# Shaping a minibinder for a Pigmentiphaga surface antigen domain-containing protein

This site on a surface antigen domain-containing protein from Pigmentiphaga poses a problem of mixed chemistry. Methionines and other nonpolar side chains lie among charged groups and beside an exposed strand edge. A binder has to cover the greasy surface while leaving the polar groups a partner or access to water.

Target sequence: MKKLVLALGLAGCCTSAFAQPQSAPTREEATQALQNAMQREIQTMNDRQGFDGPAATGVAKSLQVRSLDNCQATGGQGVVCDVTTSADVRGSRREGVNRYEFYQQAGRWEARLPAS

Starting minibinder, 94 residues: MEEKLIQKSILIGKNGEKFYVKAYRNSDGSITITVKEEGSDKEIRLIIEKDGSFEEKIKVIFEVAKKIYPDAEDEDDIKALFMFVFNFLSKLIQ

Folding the sequences together gives this model.
């Protein structure tokens, strides 16, 4: 039983980098990215002491992205947007607008401050 | 002295006021925070010194938070407000 079928490869096609710019997260993806980034920040601050997590964790867990506006690609794999968020801050729902960069890493959206 | 913008926020106060909050890192390592209410021509500037103690830096942050959320009552309120206002706190109190 022998079967040697080597399909010659296809040279691929393109090397193109047409991608972009679908590179803005959905509201849900941005929400998760920001919640995760805030949880990591809380841990960093706890390591410096005096910033234990319960109230700040509540903000991070309740944060929702309500809109992303004016998104601009960064030239790499990221996008910077004006982001309207809301969160429960000690039982009161608060809103704010901040500018964040979103980028994908290992198949997940992540958030950071833009380089500016 | 050059200033590098670290963060810019528009926050809604308890009564619907809009506050424009910005944080800059200055070339000497200090942080300038500005707060301006929409419709006002006044701007509040506060400085977090590089060499200040952690407690001194938190005091400045508390002053900013009270301007935006005057019903803040204790340290946990400040932590929650500050995490909402400045999501990347470690960049401010290094």
């Amino acid at each position: 039983m022998k079967k040697l079928v080597l399909a010659l490869g296809l040279a691929g096609c393109c090397t193109s980098a047409f991608a972009q710019p679908q590179s803005a997260p959905t509201r849900e993806e941005a929400t998760q990215a920001l919640q995760n980034a805030m949880q990591r920040e809380i841990q960093t601050m706890n390591d410096r002491q005096g910033f234990d997590g319960p109230a700040a964790t509540g903000v991070a867990k309740s944060l929702q992205v309500r809109s992303l506006d004016n998104c601009q690609a960064t030239g790499g794999q990221g996008v910077v947007c004006d982001v309207t968020t809301s969160a429960d801050v000690r039982g009161s729902r608060r809103e704010g607008v901040n500018r964040y960069e979103f980028y994908q890493q290992a198949g997940r959206w992540e958030a950071r401050l833009p380089a500016s | 002295m050059e200033e590098k913008l670290i963060q810019k926020s528009i926050l809604i106060g308890k009564n619907g006021e809009k506050f424009y909050v910005k944080a800059y890192r200055n070339s000497d390592g200090s942080i300038t925070i500005t707060v301006k209410e929409e419709g006002s021509d006044k701007e509040i500037r506060l400085i977090i010194e590089k060499d200040g103690s952690f407690e001194e830096k938190i005091k400045v942050i508390f002053e900013v938070a009270k301007k935006i959320y005057p019903d803040a009552e204790d340290e946990d309120d400040i932590k929650a407000l500050f995490m909402f206002v400045f999501n990347f706190l470690s960049k401010l109190i290094q």

Every structure and outcome here comes from computation, with nothing measured in an experiment. Each step makes one or more swaps in the parent, the best design up to that point.

## Step 1: S90A

Ser90, in the binder's second helix, hydrogen-bonds to target Glu41 through both side chain and backbone. With alanine there, predicted affinity is essentially unchanged, and the parent stays. Ala90 gives up those bonds and rests against target Met45, so nonpolar contact may offset the loss.

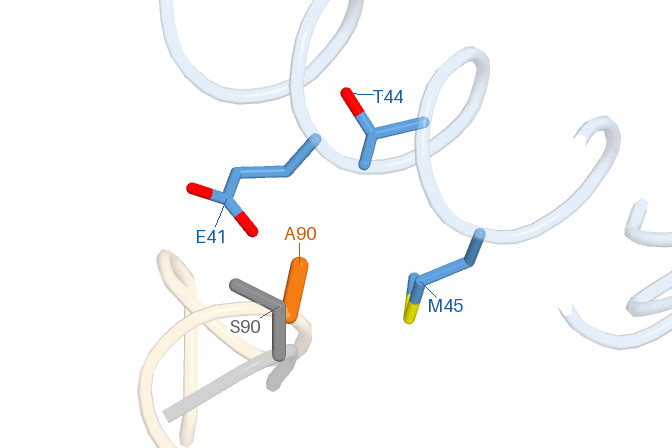
S90A beside target Glu41, Thr44 and Met45, with the old side chain gray, the new one orange and target residues blue. Only one of the repeated predictions is pictured each time, with dashes for its possible hydrogen bonds; the text counts only contacts that most of the models share.

## Step 2: K14H, L81I and S90G

Binder loop residue Lys14 grazes target Arg94. In the second helix, Leu81 lies against target Val89 and Ser90 bonds to target Glu41. The calculation shows no real preference for the three swaps, so they are dropped. His14 hydrogen-bonds to target Arg94, Ile81 moves to target Arg90, and Gly90 keeps only the backbone bond. Gains and losses may cancel.

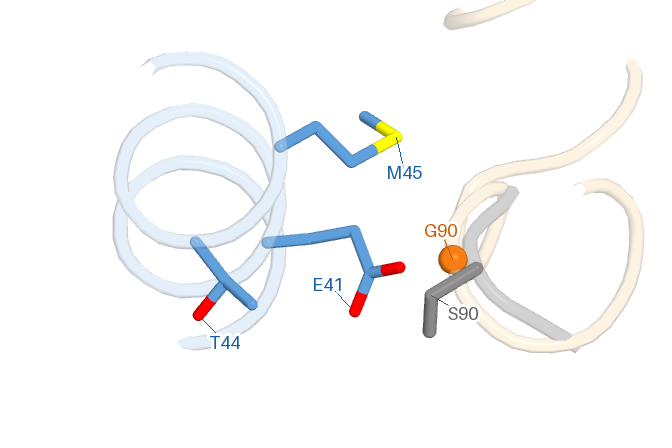
S90G with target Glu41, Thr44 and Met45.

## Step 3: F84Y

Phe84 reaches from the second helix to target Val59 and a strand surface that includes Ala87, Val89 and Gly96. Predicted binding holds about level with tyrosine, leaving the parent in place. Tyr84 hydrogen-bonds to target Thr85 and the Gly96 backbone, which perhaps only repays the cost of taking its hydroxyl out of water.

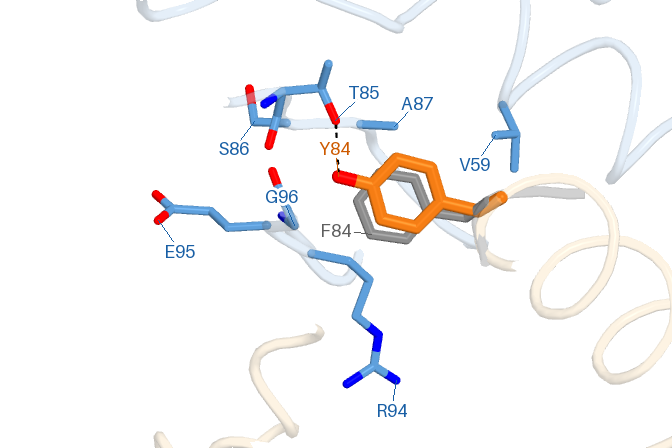
F84Y among target Val59, Thr85, Ala87 and Gly96.

## Step 4: D76E

Asp76, early in the second helix, makes only glancing contact with target Ala55 and Arg90. Predicted affinity increases with glutamate, and this design becomes the parent. Glu76 also brushes target Gly53 and Pro54, while binder Phe54 gains contact with target Gln49 and binder Leu89 with target Glu41. A small settling of the interface is possible, but the light contacts of Glu76 do not explain the gain.

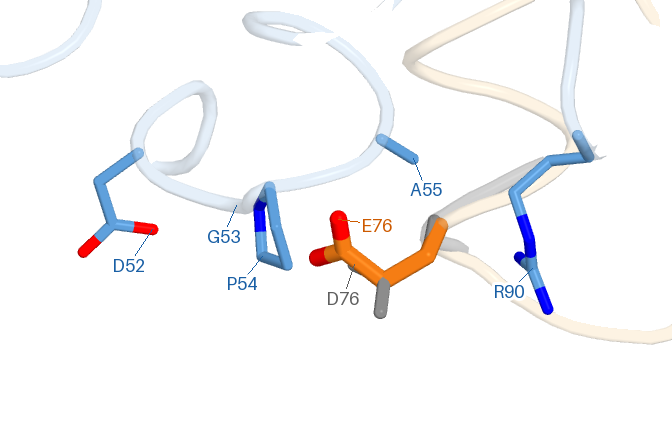
D76E near target Gly53, Pro54, Ala55 and Arg90.

## Step 5: F88I

In the second helix, Phe88 nestles among target Ala37, Tyr100, Arg112 and Leu113. The isoleucine variant is expected to be a weaker binder and is set aside. Ile88 only skims Leu113, suggesting that a shorter, branched side chain cannot fill the ring's space.

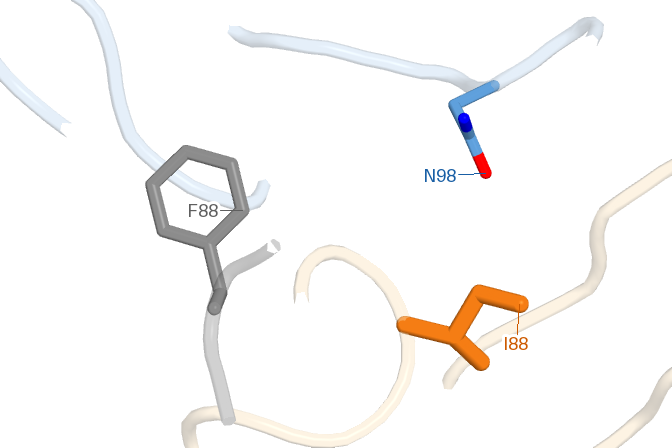
F88I near target Asn98, with the old binder laid onto the new pose.

## Step 6: D71E, N87K and L89F

Binder loop residue Asp71 has no lasting target contact in this parent. In the second helix, Asn87 hydrogen-bonds to target Tyr100, and Leu89 touches target Glu41, Met45 and Phe51. The modelled interaction gets stronger, and all three swaps carry forward.

Lys87 stretches across target Met38, Leu63, Thr85 and Tyr100 and hydrogen-bonds to Asn98. Phe89 keeps the leucine's partners, and Glu71 finds none. The lysine's wider reach is a plausible cause, though no swap is isolated here.

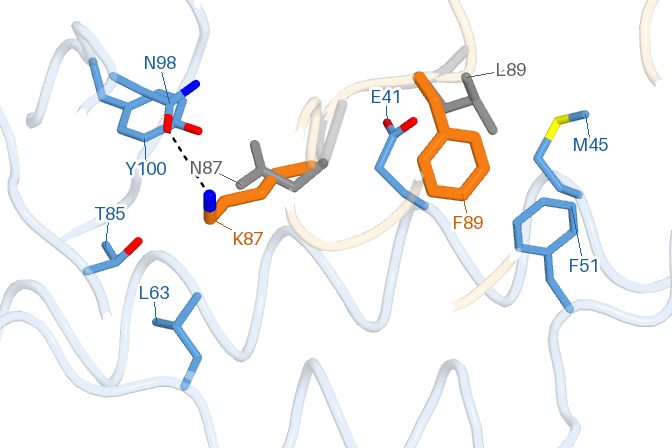
N87K and L89F with target Glu41, Met45, Phe51, Leu63, Asn98 and Tyr100.

## Step 7: F54E, K79N and Q94Y

Phe54, in the binder's first helix, covers target Met45, Arg48 and Gln49. Lys79, in the second, touches target Phe51 and bonds to the Gly50 backbone, while the binder's terminal Gln94 grazes target Arg48. The combination is disfavored by the calculation and is not kept.

Glu54 forms a salt bridge and Tyr94 a hydrogen bond with target Arg48. However, position 54 leaves Met45, and Asn79 lacks the bond to Gly50. The new polar contacts may be too little to repay these losses, although the blame cannot be divided.

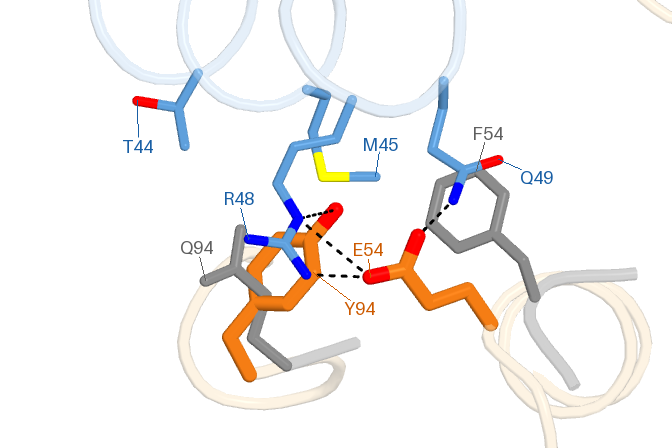
F54E and Q94Y around target Met45, Arg48 and Gln49.

## Step 8: F88R

Binder Phe88 now contacts a broad target patch that includes Leu34, Ala37, Glu41, Tyr100 and Leu113. Predicted binding is weaker with arginine, so phenylalanine stays. Arg88 pairs with target Glu41 and still touches Leu113, but a salt bridge seems a poor substitute for the ring's packing.

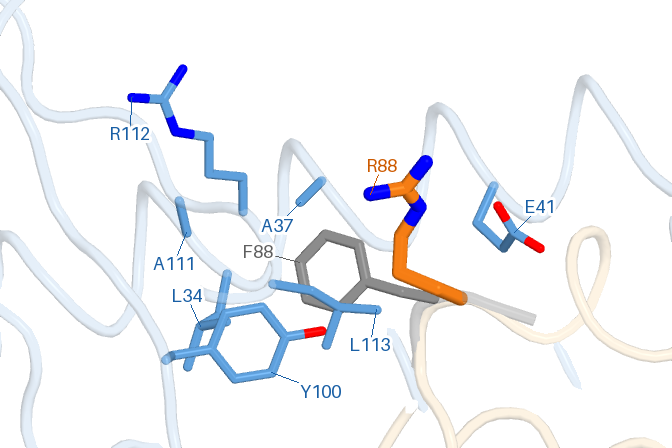
F88R among target Leu34, Ala37, Glu41, Tyr100 and Leu113.

## Step 9: K87H

Binder Lys87 spans target Met38, Leu63, Thr85 and Tyr100 and bonds to Asn98. Histidine is favored by the calculation and enters the parent. His87 sits against target Met38 and hydrogen-bonds to both Glu41 and Tyr100. Its compact ring, able to donate and accept hydrogen bonds, probably suits this partly polar spot. Its binder neighbor Phe88 now lies on the target's strand.

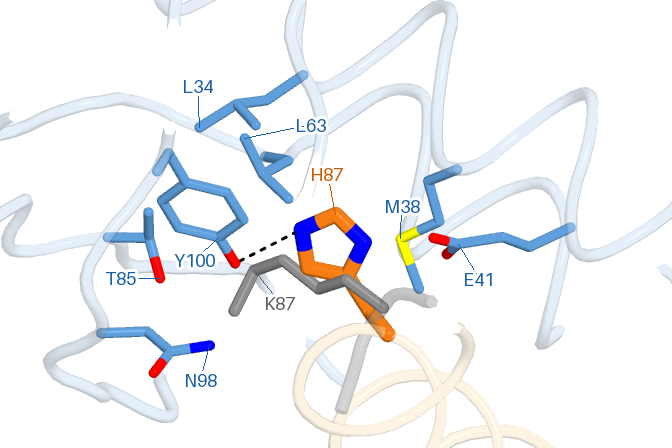
K87H with target Met38, Glu41, Asn98 and Tyr100.

## Step 10: F88I

In this parent, Phe88 covers target Gly96, Val97 and Asn98, with a backbone hydrogen bond to Asn98. Predicted affinity decreases sharply with isoleucine, and the swap is discarded. Ile88 retains only packing against Asn98. A flat ring likely fits over the glycine-containing strand better than a branched side chain does.

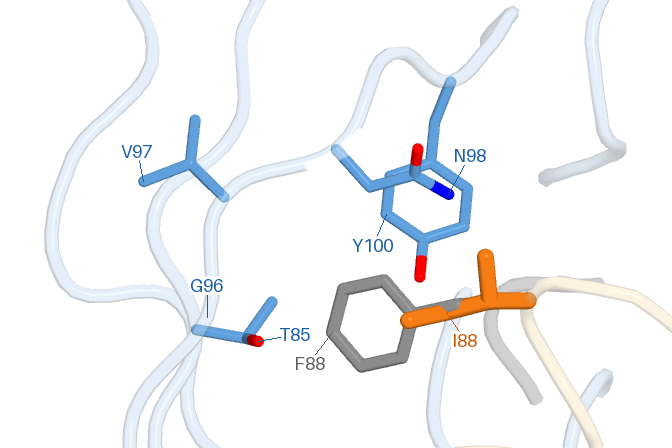
F88I beside target Gly96, Val97 and Asn98.

## Step 11: F88Q

Glutamine replaces the same binder ring over target Gly96 to Asn98. The modelled interaction gets much weaker, and the parent stands. Gln88 hydrogen-bonds to target Asn98 and Tyr100, yet these bonds apparently cannot replace a broad aromatic face.

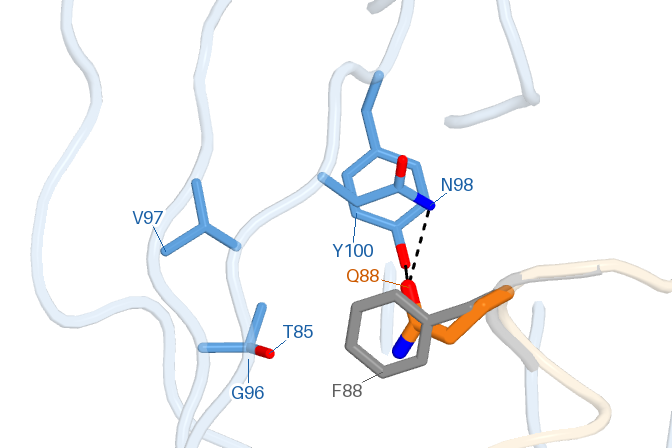
F88Q beside target Gly96, Val97, Asn98 and Tyr100.

## Step 12: A72I

Ala72 sits in a binder loop without a consistent target partner. The calculation disfavors isoleucine, so alanine remains. Ile72 just reaches target Arg94, while contacts elsewhere disappear, including that of binder Glu76 with target Arg90. The added bulk may disturb the loop.

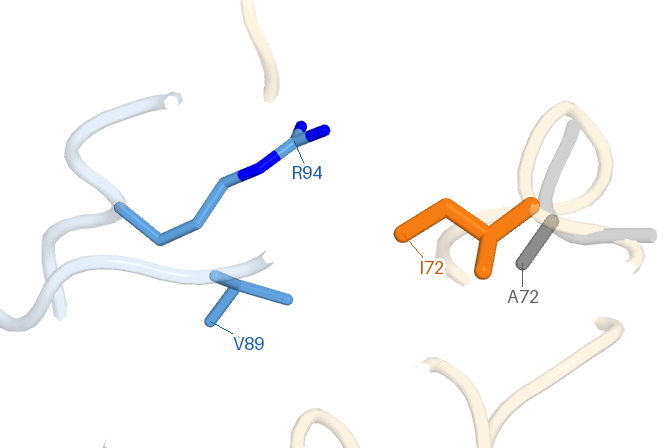
A72I near target Val89 and Arg94.

## Step 13: H87S

Binder His87 links target Glu41 and Tyr100 by hydrogen bonds and touches Met38. With serine, the design is expected to be a weaker binder and is dropped. Ser87 keeps the Met38 contact and the Tyr100 bond but loses Glu41, probably because it is too short to bridge the gap.

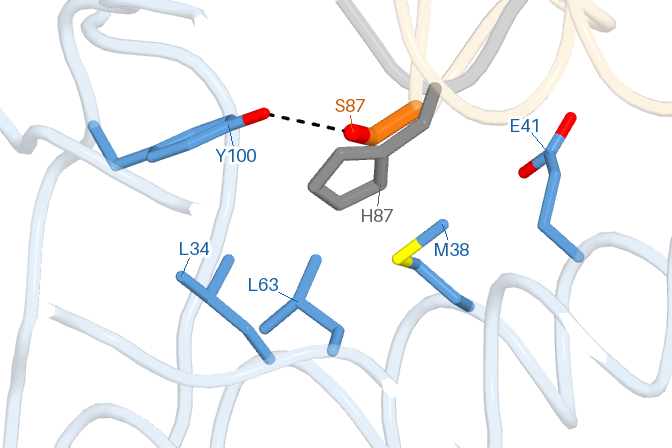
H87S with target Met38, Glu41 and Tyr100.

## Step 14: K14E

Lys14 leans from its binder loop onto target Arg94. Predicted affinity decreases when the charge is reversed, and lysine is retained. Glu14 keeps the contact and adds a salt bridge to Arg94, so the contacts leave this result unexplained.

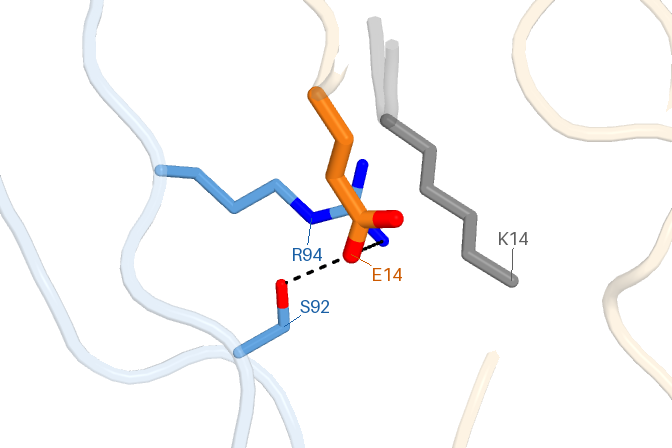
K14E near target Ser92 and Arg94.

## Step 15: E3Q, Y20E and F88R

Glu3 and Tyr20, in the binder's first and second strands, have no persistent target contact, while Phe88 lies on target Gly96 to Asn98. Predicted binding is far weaker, and none of the swaps is kept. Gln3 and Glu20 remain unengaged, and Arg88 leaves the strand for target Arg112 and Leu113. Loss of the ring is the likeliest cause given the single swaps at 88, though the other two may contribute.

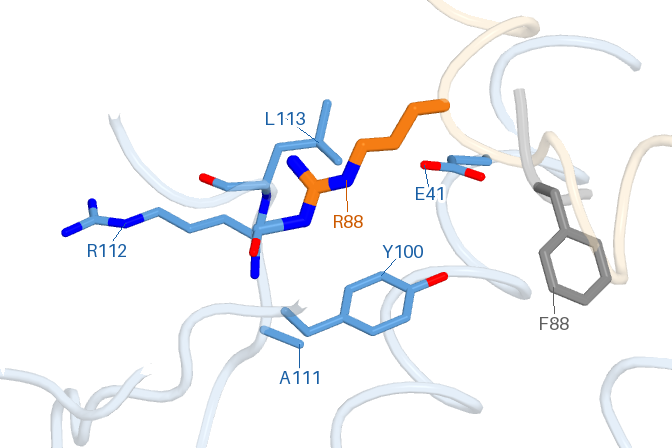
F88R near target Tyr100, Arg112 and Leu113, with the old binder laid onto the new pose.

## Step 16: F84W

Binder Phe84 touches target Val59, Ala87, Arg94 and Glu95. The tryptophan variant is expected to be a stronger binder and replaces the parent. Trp84 keeps those partners and adds target Thr85, Ser86 and Val89. A larger ring system seems to offer useful coverage that tyrosine's hydroxyl did not provide in an earlier parent.

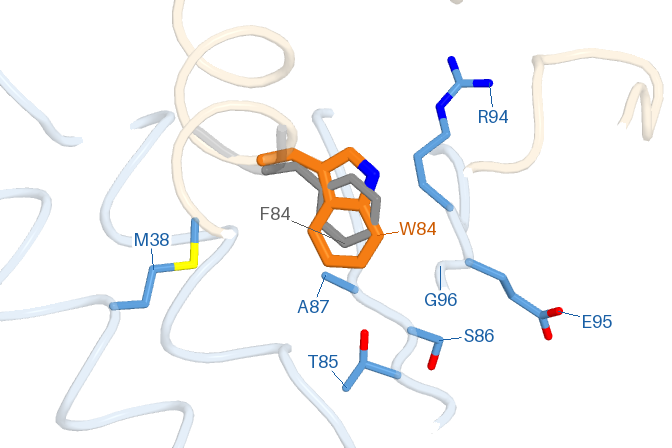
F84W against target Thr85, Ser86, Ala87, Arg94 and Glu95.

## The resulting design: D71E, D76E, F84W, N87H and L89F

The design from step 16 is the best overall. Its predicted binding is far stronger than that of the starting design, and its interface is modelled with confidence.

Final sequence: MEEKLIQKSILIGKNGEKFYVKAYRNSDGSITITVKEEGSDKEIRLIIEKDGSFEEKIKVIFEVAKKIYPEAEDEEDIKALFMWVFHFFSKLIQ

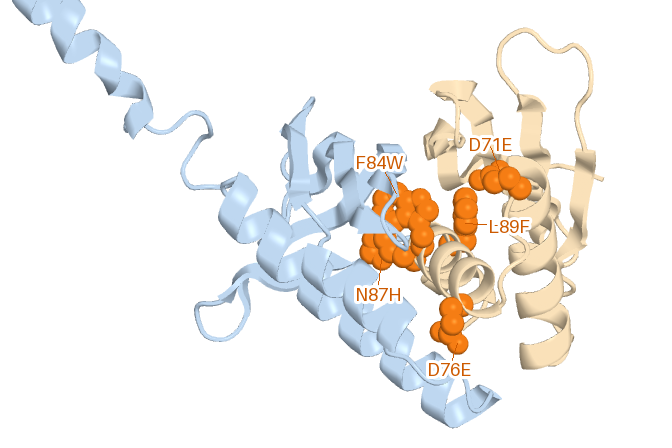
The whole final complex, with the target pale blue, the binder pale orange and side chains that differ from the start as orange spheres.

## What this target wants from a binder

The predictions favor an interface centered on the binder's second helix. They prefer tryptophan at 84 to cover the target's strands, histidine at 87 to bridge target Glu41 and Tyr100, and phenylalanine at 88 over target Gly96 and Asn98. Glutamate is preferred to aspartate at 76 for unclear reasons, while Glu71 and Phe89 are untested on their own.

Around this center, binder Ile10 and Ile12 pair their backbones with target Val97 and Glu95. Nonpolar binder residues at 54, 58, 82, 83 and 86 surround target Met45, and acidic ones at 71, 74 and 77 meet target Arg94 or Arg90. Most of these supporting positions are never varied, so their importance is inferred from the model.

The predictions argue against replacing the binder's ring at 88 with a branched, polar or charged side chain, shrinking 87 to serine, or placing isoleucine at 72 or glutamate at 14. They favor keeping broad aromatic contact, and an extra hydrogen bond or salt bridge does not reliably raise predicted affinity.